The binder, an antibody Fv, covers a surface of bacterial filamentous hemagglutinin made largely of strands and loops, where charged and amide side chains lie among prolines, a leucine and a tyrosine.

Target sequence: MLGANGTKTASKTLWKGKGKERIDVENPNPGQRPGQVHYQDNKNNKYLYDPETKSFPNAPKSVNKMLSDKKFRAAIDKAMTKYLGE

Starting design: VH: QVQLQQSGPRLVRPSQTLSLTCAISGDSISSKNARWSWIRQSPSRGLEWLGRTKPPNFENDDYAVSVKSRITVNPDTSRNQFTLQLNSVTPEDTALYYCARDGGTGGEQGFYFAYWGQGTLVTVSS VL: QSALTQPASVSGSPGQSITISCTGTSSDVGRLGFVSWYQQHPDKAPKVLLYEVNERPSGVSSRFSGSKSGNTASLTISGLQAEDQADYHCSSTYYPSKFVFGGGTKLTVL

Folding the sequences together gives this model.
Amino acid sequence: MLGANGTKTASKTLWKGKGKERIDVENPNPGQRPGQVHYQDNKNNKYLYDPETKSFPNAPKSVNKMLSDKKFRAAIDKAMTKYLGE
Amino acid sequence: QVQLQQSGPRLVRPSQTLSLTCAISGDSISSKNARWSWIRQSPSRGLEWLGRTKPPNFENDDYAVSVKSRITVNPDTSRNQFTLQLNSVTPEDTALYYCARDGGTGGEQGFYFAYWGQGTLVTVSS
Amino acid sequence: QSALTQPASVSGSPGQSITISCTGTSSDVGRLGFVSWYQQHPDKAPKVLLYEVNERPSGVSSRFSGSKSGNTASLTISGLQAEDQADYHCSSTYYPSKFVFGGGTKLTVL
Repeated sequence: MLGANGTKTASKTLWKGKGKERIDVENPNPGQRPGQVHYQDNKNNKYLYDPETKSFPNAPKSVNKMLSDKKFRAAIDKAMTKYLGE
Repeated sequence: QVQLQQSGPRLVRPSQTLSLTCAISGDSISSKNARWSWIRQSPSRGLEWLGRTKPPNFENDDYAVSVKSRITVNPDTSRNQFTLQLNSVTPEDTALYYCARDGGTGGEQGFYFAYWGQGTLVTVSS
Repeated sequence: QSALTQPASVSGSPGQSITISCTGTSSDVGRLGFVSWYQQHPDKAPKVLLYEVNERPSGVSSRFSGSKSGNTASLTISGLQAEDQADYHCSSTYYPSKFVFGGGTKLTVL
């Protein structure tokens, strides 16, 4: 279960883009509920990150293109290691 | 409150196309995080997820491997509904067909089906 | 995509607790842990009981709880009641955006 060995975290923003764009990590109940990393766009749509595909498989192409940005990628890596115990 | 109302023929001949419609009230088919699924149920296979709508600018079609070559799921924004088309049906496609909304209320992407249509029993027979 | 394995039937008496298992693989139940459970009475559409392993939607009794260990998820119904007699289905994500269901379990309340 994702985040079982991670830190209890209600919600934390790890990257901010233009406007309302952000990456959040959530791990409110480690070991009882899966943790997650998501990107939120300017219209408050949330897209979940999949750590095995290393992508947002249920998201528009433009969201996955952001993975080439170093700061965006680094925020995801921090979420996975520091908060989700991966 | 989200409600899903199904319509379509209940008898289809082998080799023809099965077409069903799911009308949506209490939500919009064009909600950007909303995806809308078809699920069928038979005694031999139980519940079987078939596929879901693809919002604009999404890369991936999501169809079950078992029907991928024969299925199309299309939104109809002008009527706030979505359709199932399953080509080249055989008697093995006889089932109770449901439409469903992926996820809960709001803009979250869900991994569950909170809202279901009433079901349409489709028989594929000569 | 193989169906998740559930017992075909389980039974219990009013007031007892029962558990229904749902076994998959590391590609579904064991992958991200997004498992959901559905109750289905005869001639009715399925109704979600739990999502994300153990989250209850509003209006679902706390007698329904869930857990997951490895490739197996479990639904527990405590304080069994006559109206709990129904079919129960599990579902998991299979790969990031696809779904697979279990074969279903018929619960009989004796």

Every structure and binding outcome described here is computed, not measured. Residues are numbered sequentially along each chain, and VH and VL mark the binder's heavy and light chains. Each round modifies the best design so far, called the baseline.

## Round 1: VL 55

VL Glu55Gln replaces a CDR-L2 glutamate that rests against target Arg33. The swap is predicted to be helpful and enters the baseline. Glutamine keeps the contact and adds a hydrogen bond to Arg33, which probably explains the gain.

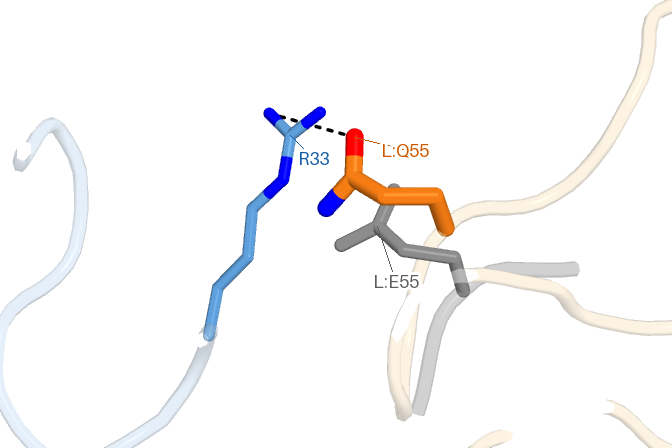
VL Glu55Gln beside target Arg33, with the old side chain gray, the new one orange and the target blue. Throughout, dashed lines are the polar contacts of just the one model drawn; the description keeps to bonds found in a majority of the models.

## Round 2: VH 58, VL 34 and 97

VH Phe58Met removes a CDR-H2 ring lying on target Asn58, Ala59 and Pro60, and VL Phe34Met removes another from target Pro34 and Leu48. VL Ser97Gly replaces a serine that grazes target Asn58. The variant is much less likely to bind, by the model, and cannot be placed reliably. Flexible methionines may substitute poorly for flat rings, although no swap is isolated.

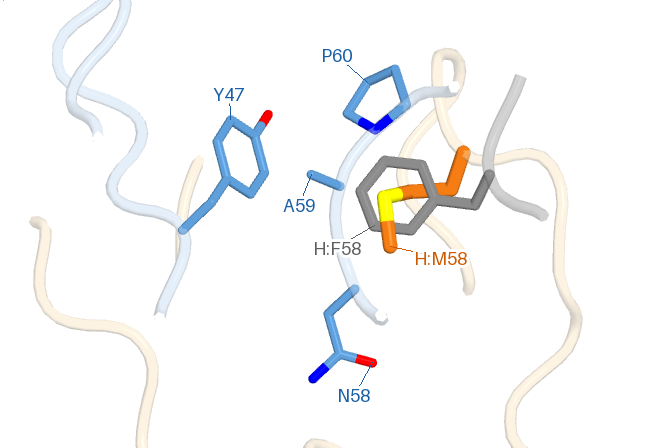
VH Phe58Met with target Tyr47, Asn58, Ala59 and Pro60.

## Round 3: VH 52 and 60, VL 52

VH Arg52Gln and Asn60Val alter residues that hydrogen-bond to target Asn58 and the Pro57 backbone, respectively. VL Glu52Trp replaces the salt-bridge partner of target Arg33. The combination is predicted to be very harmful. No dependable complex emerges, plausibly because polar pairings are disrupted on both chains.

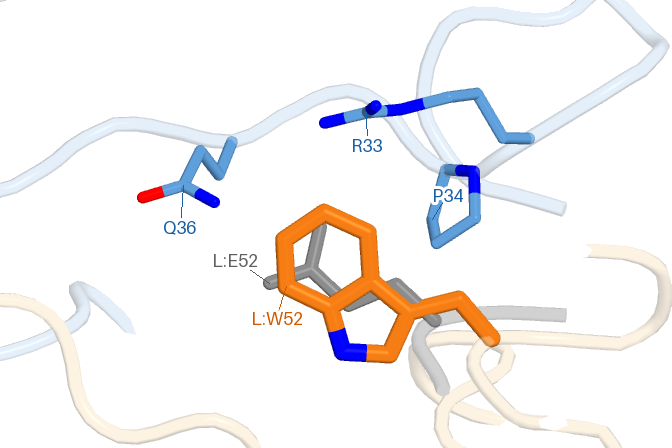
VL Glu52Trp with target Arg33, Pro34 and Gln36.

## Round 4: VH 57, VL 93

VH Asn57Asp changes a residue joined backbone to backbone with target Lys61, while VL Thr93Leu changes one with no lasting target contact. This design is expected to be a stronger binder, and both swaps are kept. VH Asp57 retains the hydrogen bond and now touches target Pro60. Neighboring contacts also shift, suggesting that the loops settle differently, but either swap could be responsible.

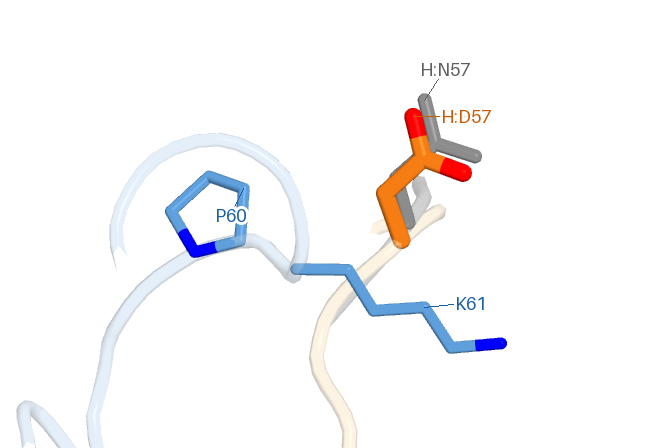
VH Asn57Asp with target Pro60 and Lys61.

## Round 5: VH 58

VH Phe58Ser exchanges the ring covering target Asn58, Ala59 and Pro60 for a small polar group. A much weaker binder is expected. Serine hydrogen-bonds to the backbone of target Asn58, but the packing disappears, as do bonds from VH Arg52 and Asp57 to the target. The ring likely supports its neighbors' contacts.

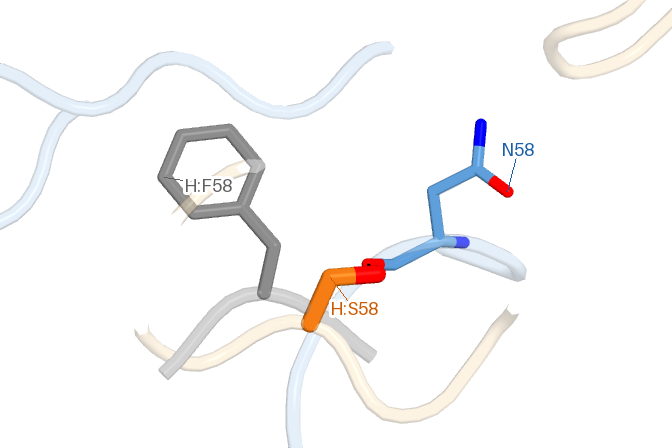
VH Phe58Ser near target Asn58, with the old binder laid onto the new pose.

## Round 6: VH 110

VH Gly110Arg adds a long side chain at a CDR-H3 position lacking steady target contact. The variant is more likely to bind, by the model, and becomes the baseline. The arginine sits near target Arg33, a like charge, which does not explain the gain. The benefit may be indirect: target Lys46 gains a salt bridge with VH Glu108, and its backbone bonds to VH Asn33.

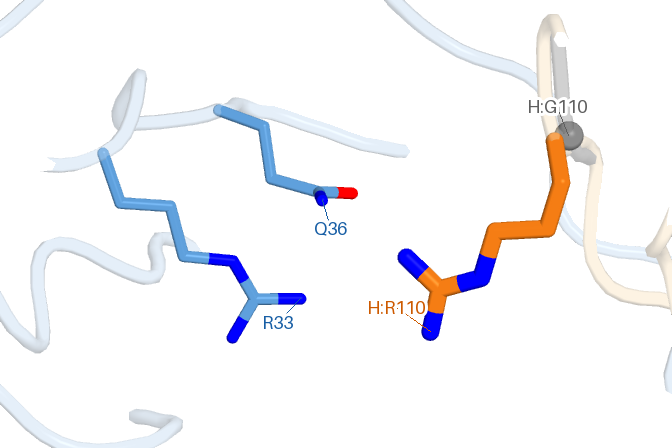
VH Gly110Arg with target Arg33 and Gln36.

## Round 7: VH 57 and 107, VL 52

VH Asp57Ser and Gly107Leu change residues whose backbones pair with target Lys61 and Lys46, respectively. VL Glu52Pro removes the acid that meets target Arg33 and Pro34. Together they are predicted to be very harmful, and the binder's placement becomes uncertain. The lost salt bridge, crowding by leucine or loop strain from proline could each contribute.

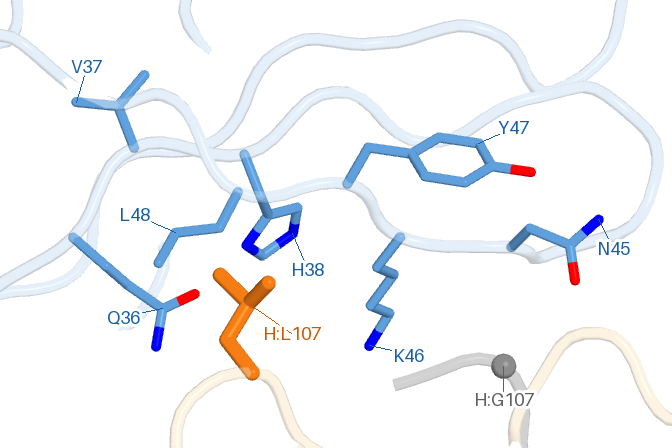
VH Gly107Leu laid onto the earlier pose, near target Gln36, His38, Lys46 and Tyr47.

## Round 8: VH 58 and 106

VH Phe58Leu replaces the ring over target Asn58 to Pro60, and VH Gly106Ile enlarges a residue that brushes target Asn44. The result is expected to be a far weaker binder. Leucine misses Pro60, isoleucine finds no steady partner, and backbone pairing with target Lys46 and Lys61 is lost. Either swap might unseat its loop.

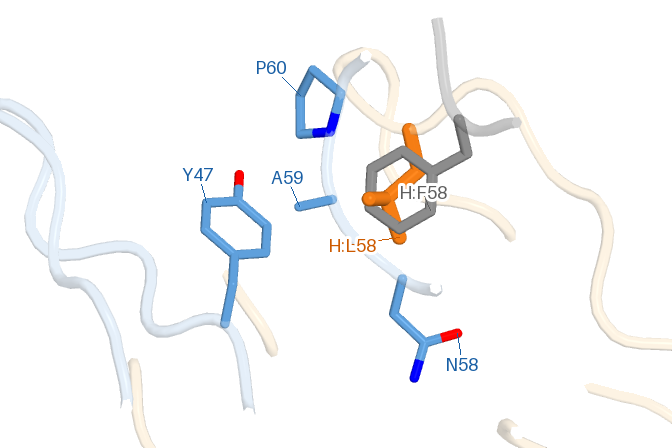
VH Phe58Leu with target Tyr47, Asn58, Ala59 and Pro60.

## Round 9: VH 58

VH Phe58Leu now comes alone, replacing the same ring over target Asn58 to Pro60. It is predicted to be very harmful even by itself. Leucine reaches Ala59 and Pro60, but VH Arg52 and Asp57 lose their hydrogen bonds to the target. Hydrophobicity apparently is not enough, and the site seems to need a broad aromatic face.

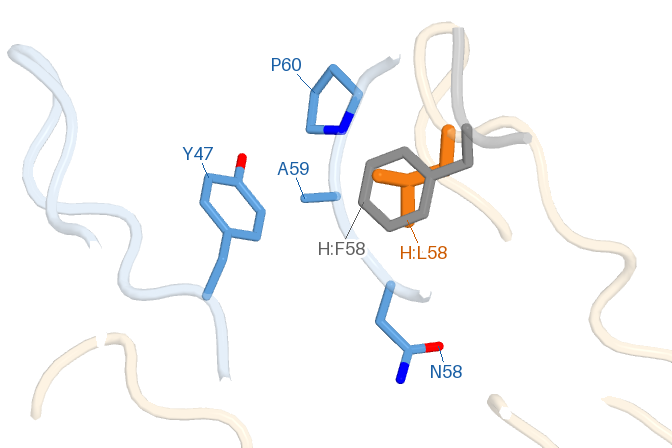
VH Phe58Leu beside target Tyr47 and Asn58 to Pro60.

## Round 10: VH 58 and 109

VH Phe58Ser removes that ring again, alongside VH Gln109Ile. The glutamine lies against target Lys46 and Tyr47 and hydrogen-bonds to the backbones of Leu48 and Asn58. By the model, binding is far less likely. Serine only skims target Asn58, while isoleucine contacts target His38, Lys46 and Tyr47 without the amide's bonds. Round 5 suggests that losing the ring could suffice.

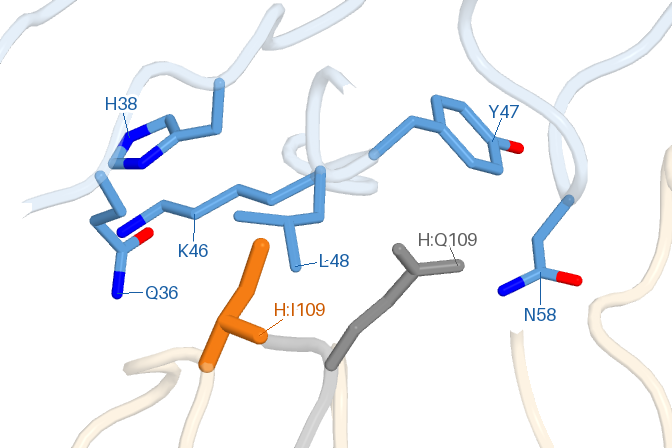
VH Gln109Ile with target His38, Lys46, Tyr47, Leu48 and Asn58.

## Round 11: VH 57, VL 31

VH Asp57Leu alters the backbone partner of target Lys61, and VL Arg31Ile replaces a CDR-L1 arginine salt-bridged to target Asp50 and Glu52. The pair is expected to give a much weaker binder. With no reliable complex the cause is uncertain, but isoleucine cannot balance that acidic patch.

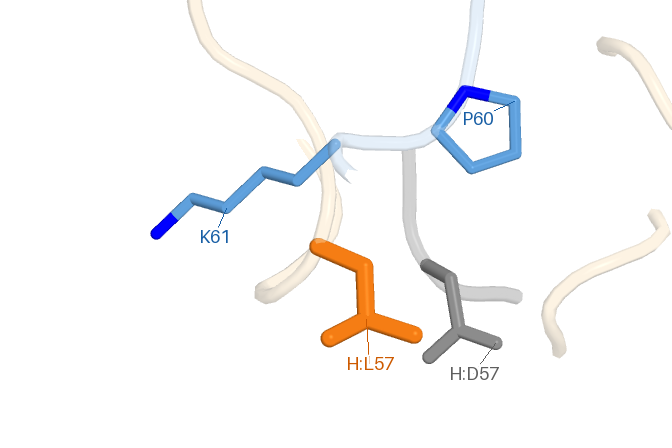
VH Asp57Leu with target Pro60 and Lys61.

## Round 12: VH 54, 58 and 59

VH Lys54Arg, Phe58Pro and Glu59Asp all fall in CDR-H2. The lysine has no steady target contact, the ring covers target Asn58 to Pro60, and the glutamate leans on target Lys61. The set is predicted to be very harmful. Arginine grazes target Asn45 and Tyr47, while proline and aspartate hold no contact. Proline may distort the loop as well as removing the aromatic face.

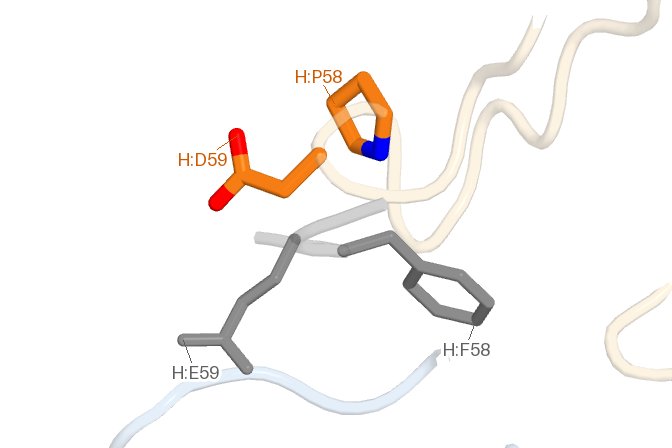
VH Phe58Pro and Glu59Asp, with the old binder laid onto the new pose and no target residue close enough to draw.

## Round 13: VH 59 and 60

VH Glu59Asp shortens the acid against target Lys61, and VH Asn60Gln lengthens the amide bonded to the backbone of target Pro57. This variant is less likely to bind, by the model. Aspartate gains a salt bridge with Lys61, but glutamine scarcely touches Pro57. The lost hydrogen bond and packing may outweigh the new charge pair.

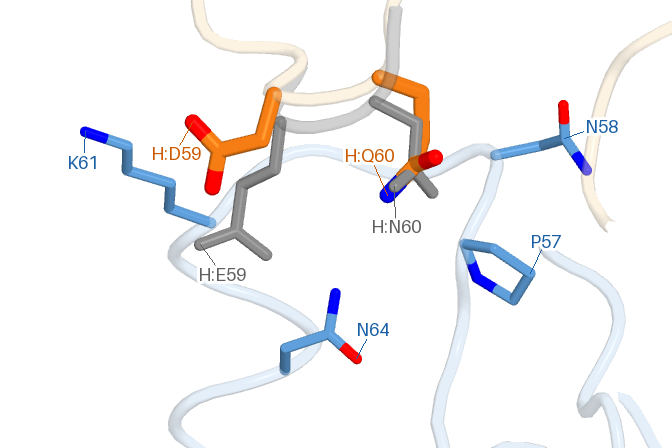
VH Glu59Asp and Asn60Gln with target Pro57, Asn58, Lys61 and Asn64.

## Round 14: VH 59, 107 and 109

VH Glu59Asp, Gly107Phe and Gln109Arg change, respectively, the contact with target Lys61, the backbone partner of Lys46 and the amide bonded to Leu48 and Asn58. A far weaker binder is expected. Phenylalanine rests on target Asn44 and Lys46 without the backbone bond, arginine only brushes Lys46, and aspartate disengages. Added bulk probably displaces CDR-H3 from the target strand.

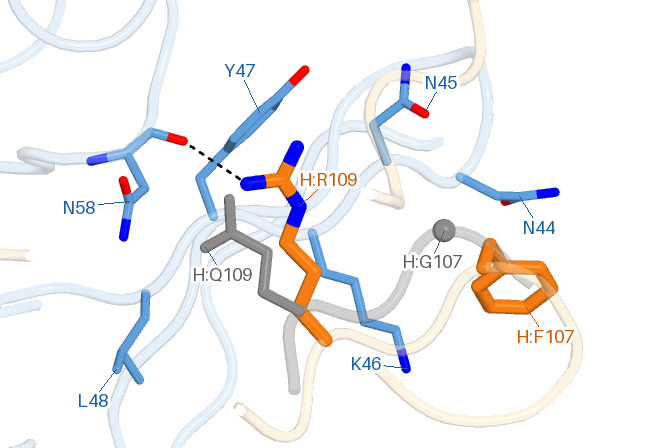
VH Gln109Arg and Gly107Phe with target Asn44 to Leu48 and Asn58.

## Round 15: VH 32 and 58, VL 34

VH Lys32Gln changes a CDR-H1 residue bonded to the backbone of target Lys43. VH Phe58Trp enlarges the ring over target Asn58 to Pro60, and VL Phe34Tyr adds a hydroxyl to the ring on target Leu48. The combination is predicted to be helpful and is carried forward.

Glutamine keeps its bond and adds packing and a hydrogen bond with target Asn45. Tryptophan preserves the old contacts and extends to target Tyr47, while tyrosine shifts to target Pro34. Wider aromatic coverage and less positive charge near Lys43 may both help, but their effects cannot be separated.

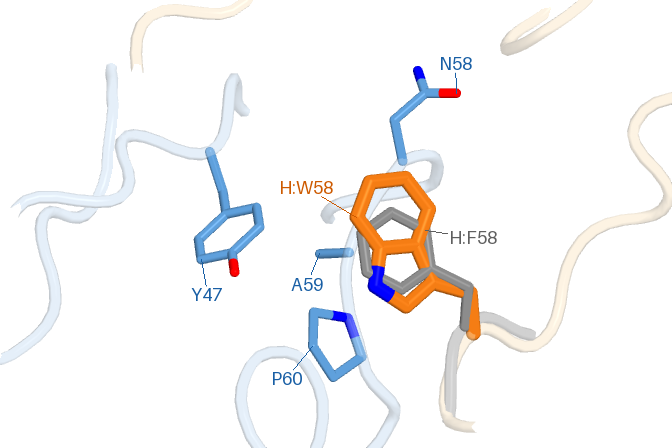
VH Phe58Trp with target Tyr47, Asn58, Ala59 and Pro60.

## Round 16: VL 52

VL Glu52Asp shortens the acid that lies against target Arg33 and Pro34 and pairs with the arginine's charge. The swap is predicted to be harmless but brings no clear gain, so the baseline stands. Aspartate keeps the salt bridge and the Pro34 contact, suggesting that charge matters more than length here.

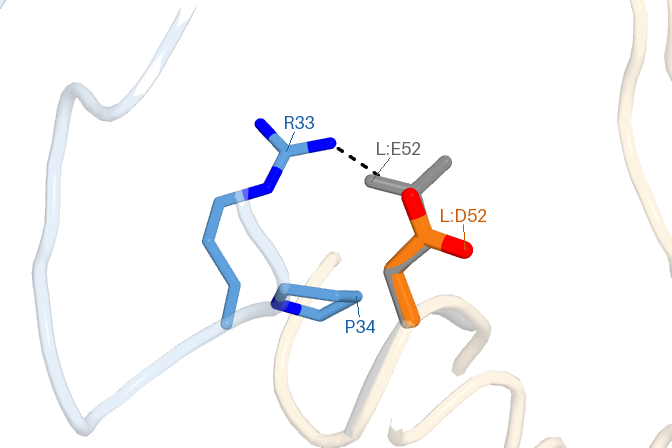
VL Glu52Asp with target Arg33 and Pro34.

## Round 17: VH 109 and 111

VH Gln109Ile removes the amide bonded to the backbones of target Leu48 and Asn58, and VH Phe111Tyr modifies a ring resting on Leu48. The design is expected to be a weaker binder. Tyrosine holds that contact, but isoleucine only grazes Leu48, and bonds to the backbones of target Lys43 and Lys46 also disappear. The missing amide is the likelier cause, though it is not tested alone.

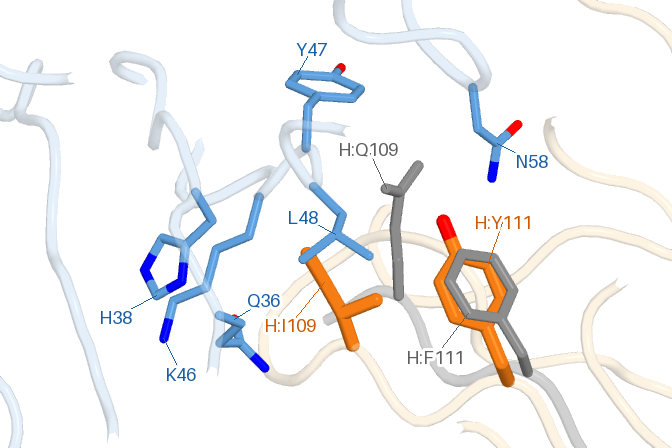
VH Gln109Ile and Phe111Tyr with target Lys46, Tyr47, Leu48 and Asn58.

## The best design and what the target favors

The round 15 design is the best overall and is expected to be a much stronger binder than the start. It carries VH Lys32Gln, Asn57Asp, Phe58Trp and Gly110Arg, with VL Phe34Tyr, Glu55Gln and Thr93Leu.

Final design: VH: QVQLQQSGPRLVRPSQTLSLTCAISGDSISSQNARWSWIRQSPSRGLEWLGRTKPPDWENDDYAVSVKSRITVNPDTSRNQFTLQLNSVTPEDTALYYCARDGGTGGEQRFYFAYWGQGTLVTVSS VL: QSALTQPASVSGSPGQSITISCTGTSSDVGRLGYVSWYQQHPDKAPKVLLYEVNQRPSGVSSRFSGSKSGNTASLTISGLQAEDQADYHCSSLYYPSKFVFGGGTKLTVL

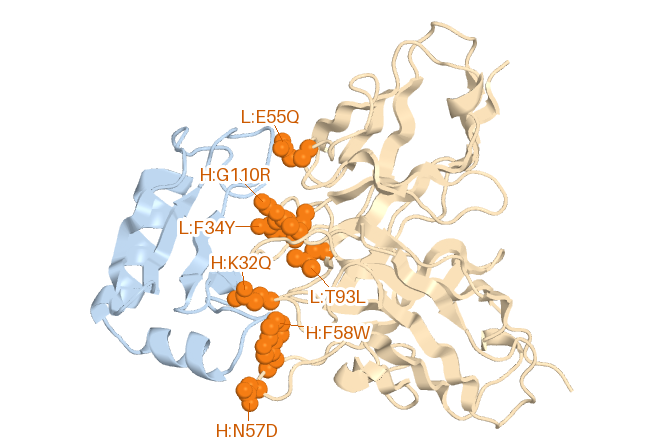
The final complex, with the target pale blue, the binder pale orange and side chains that differ from the start as orange spheres.

The predictions most clearly favor a large aromatic side chain at VH 58, covering target Asn58 to Pro60. Around it they favor hydrogen bonds to the target backbone, from the side chains of VH Gln32, Asn33, Asn60 and Gln109 and the main chain of VH Asp57 and Gly107. On the light chain, they prefer an arginine at VL 31 facing target Asp50 and Glu52, and an acid at VL 52 with glutamine at VL 55 beside target Arg33. Arginine at VH 110 is also favored, perhaps indirectly.

The predictions argue against small or aliphatic residues at VH 58. Less certainly, because those swaps come in groups, they disfavor bulk at VH 107, loss of the amide at VH 109, replacement of VH Asn60, and hydrophobic residues in place of the light chain's salt-bridge partners.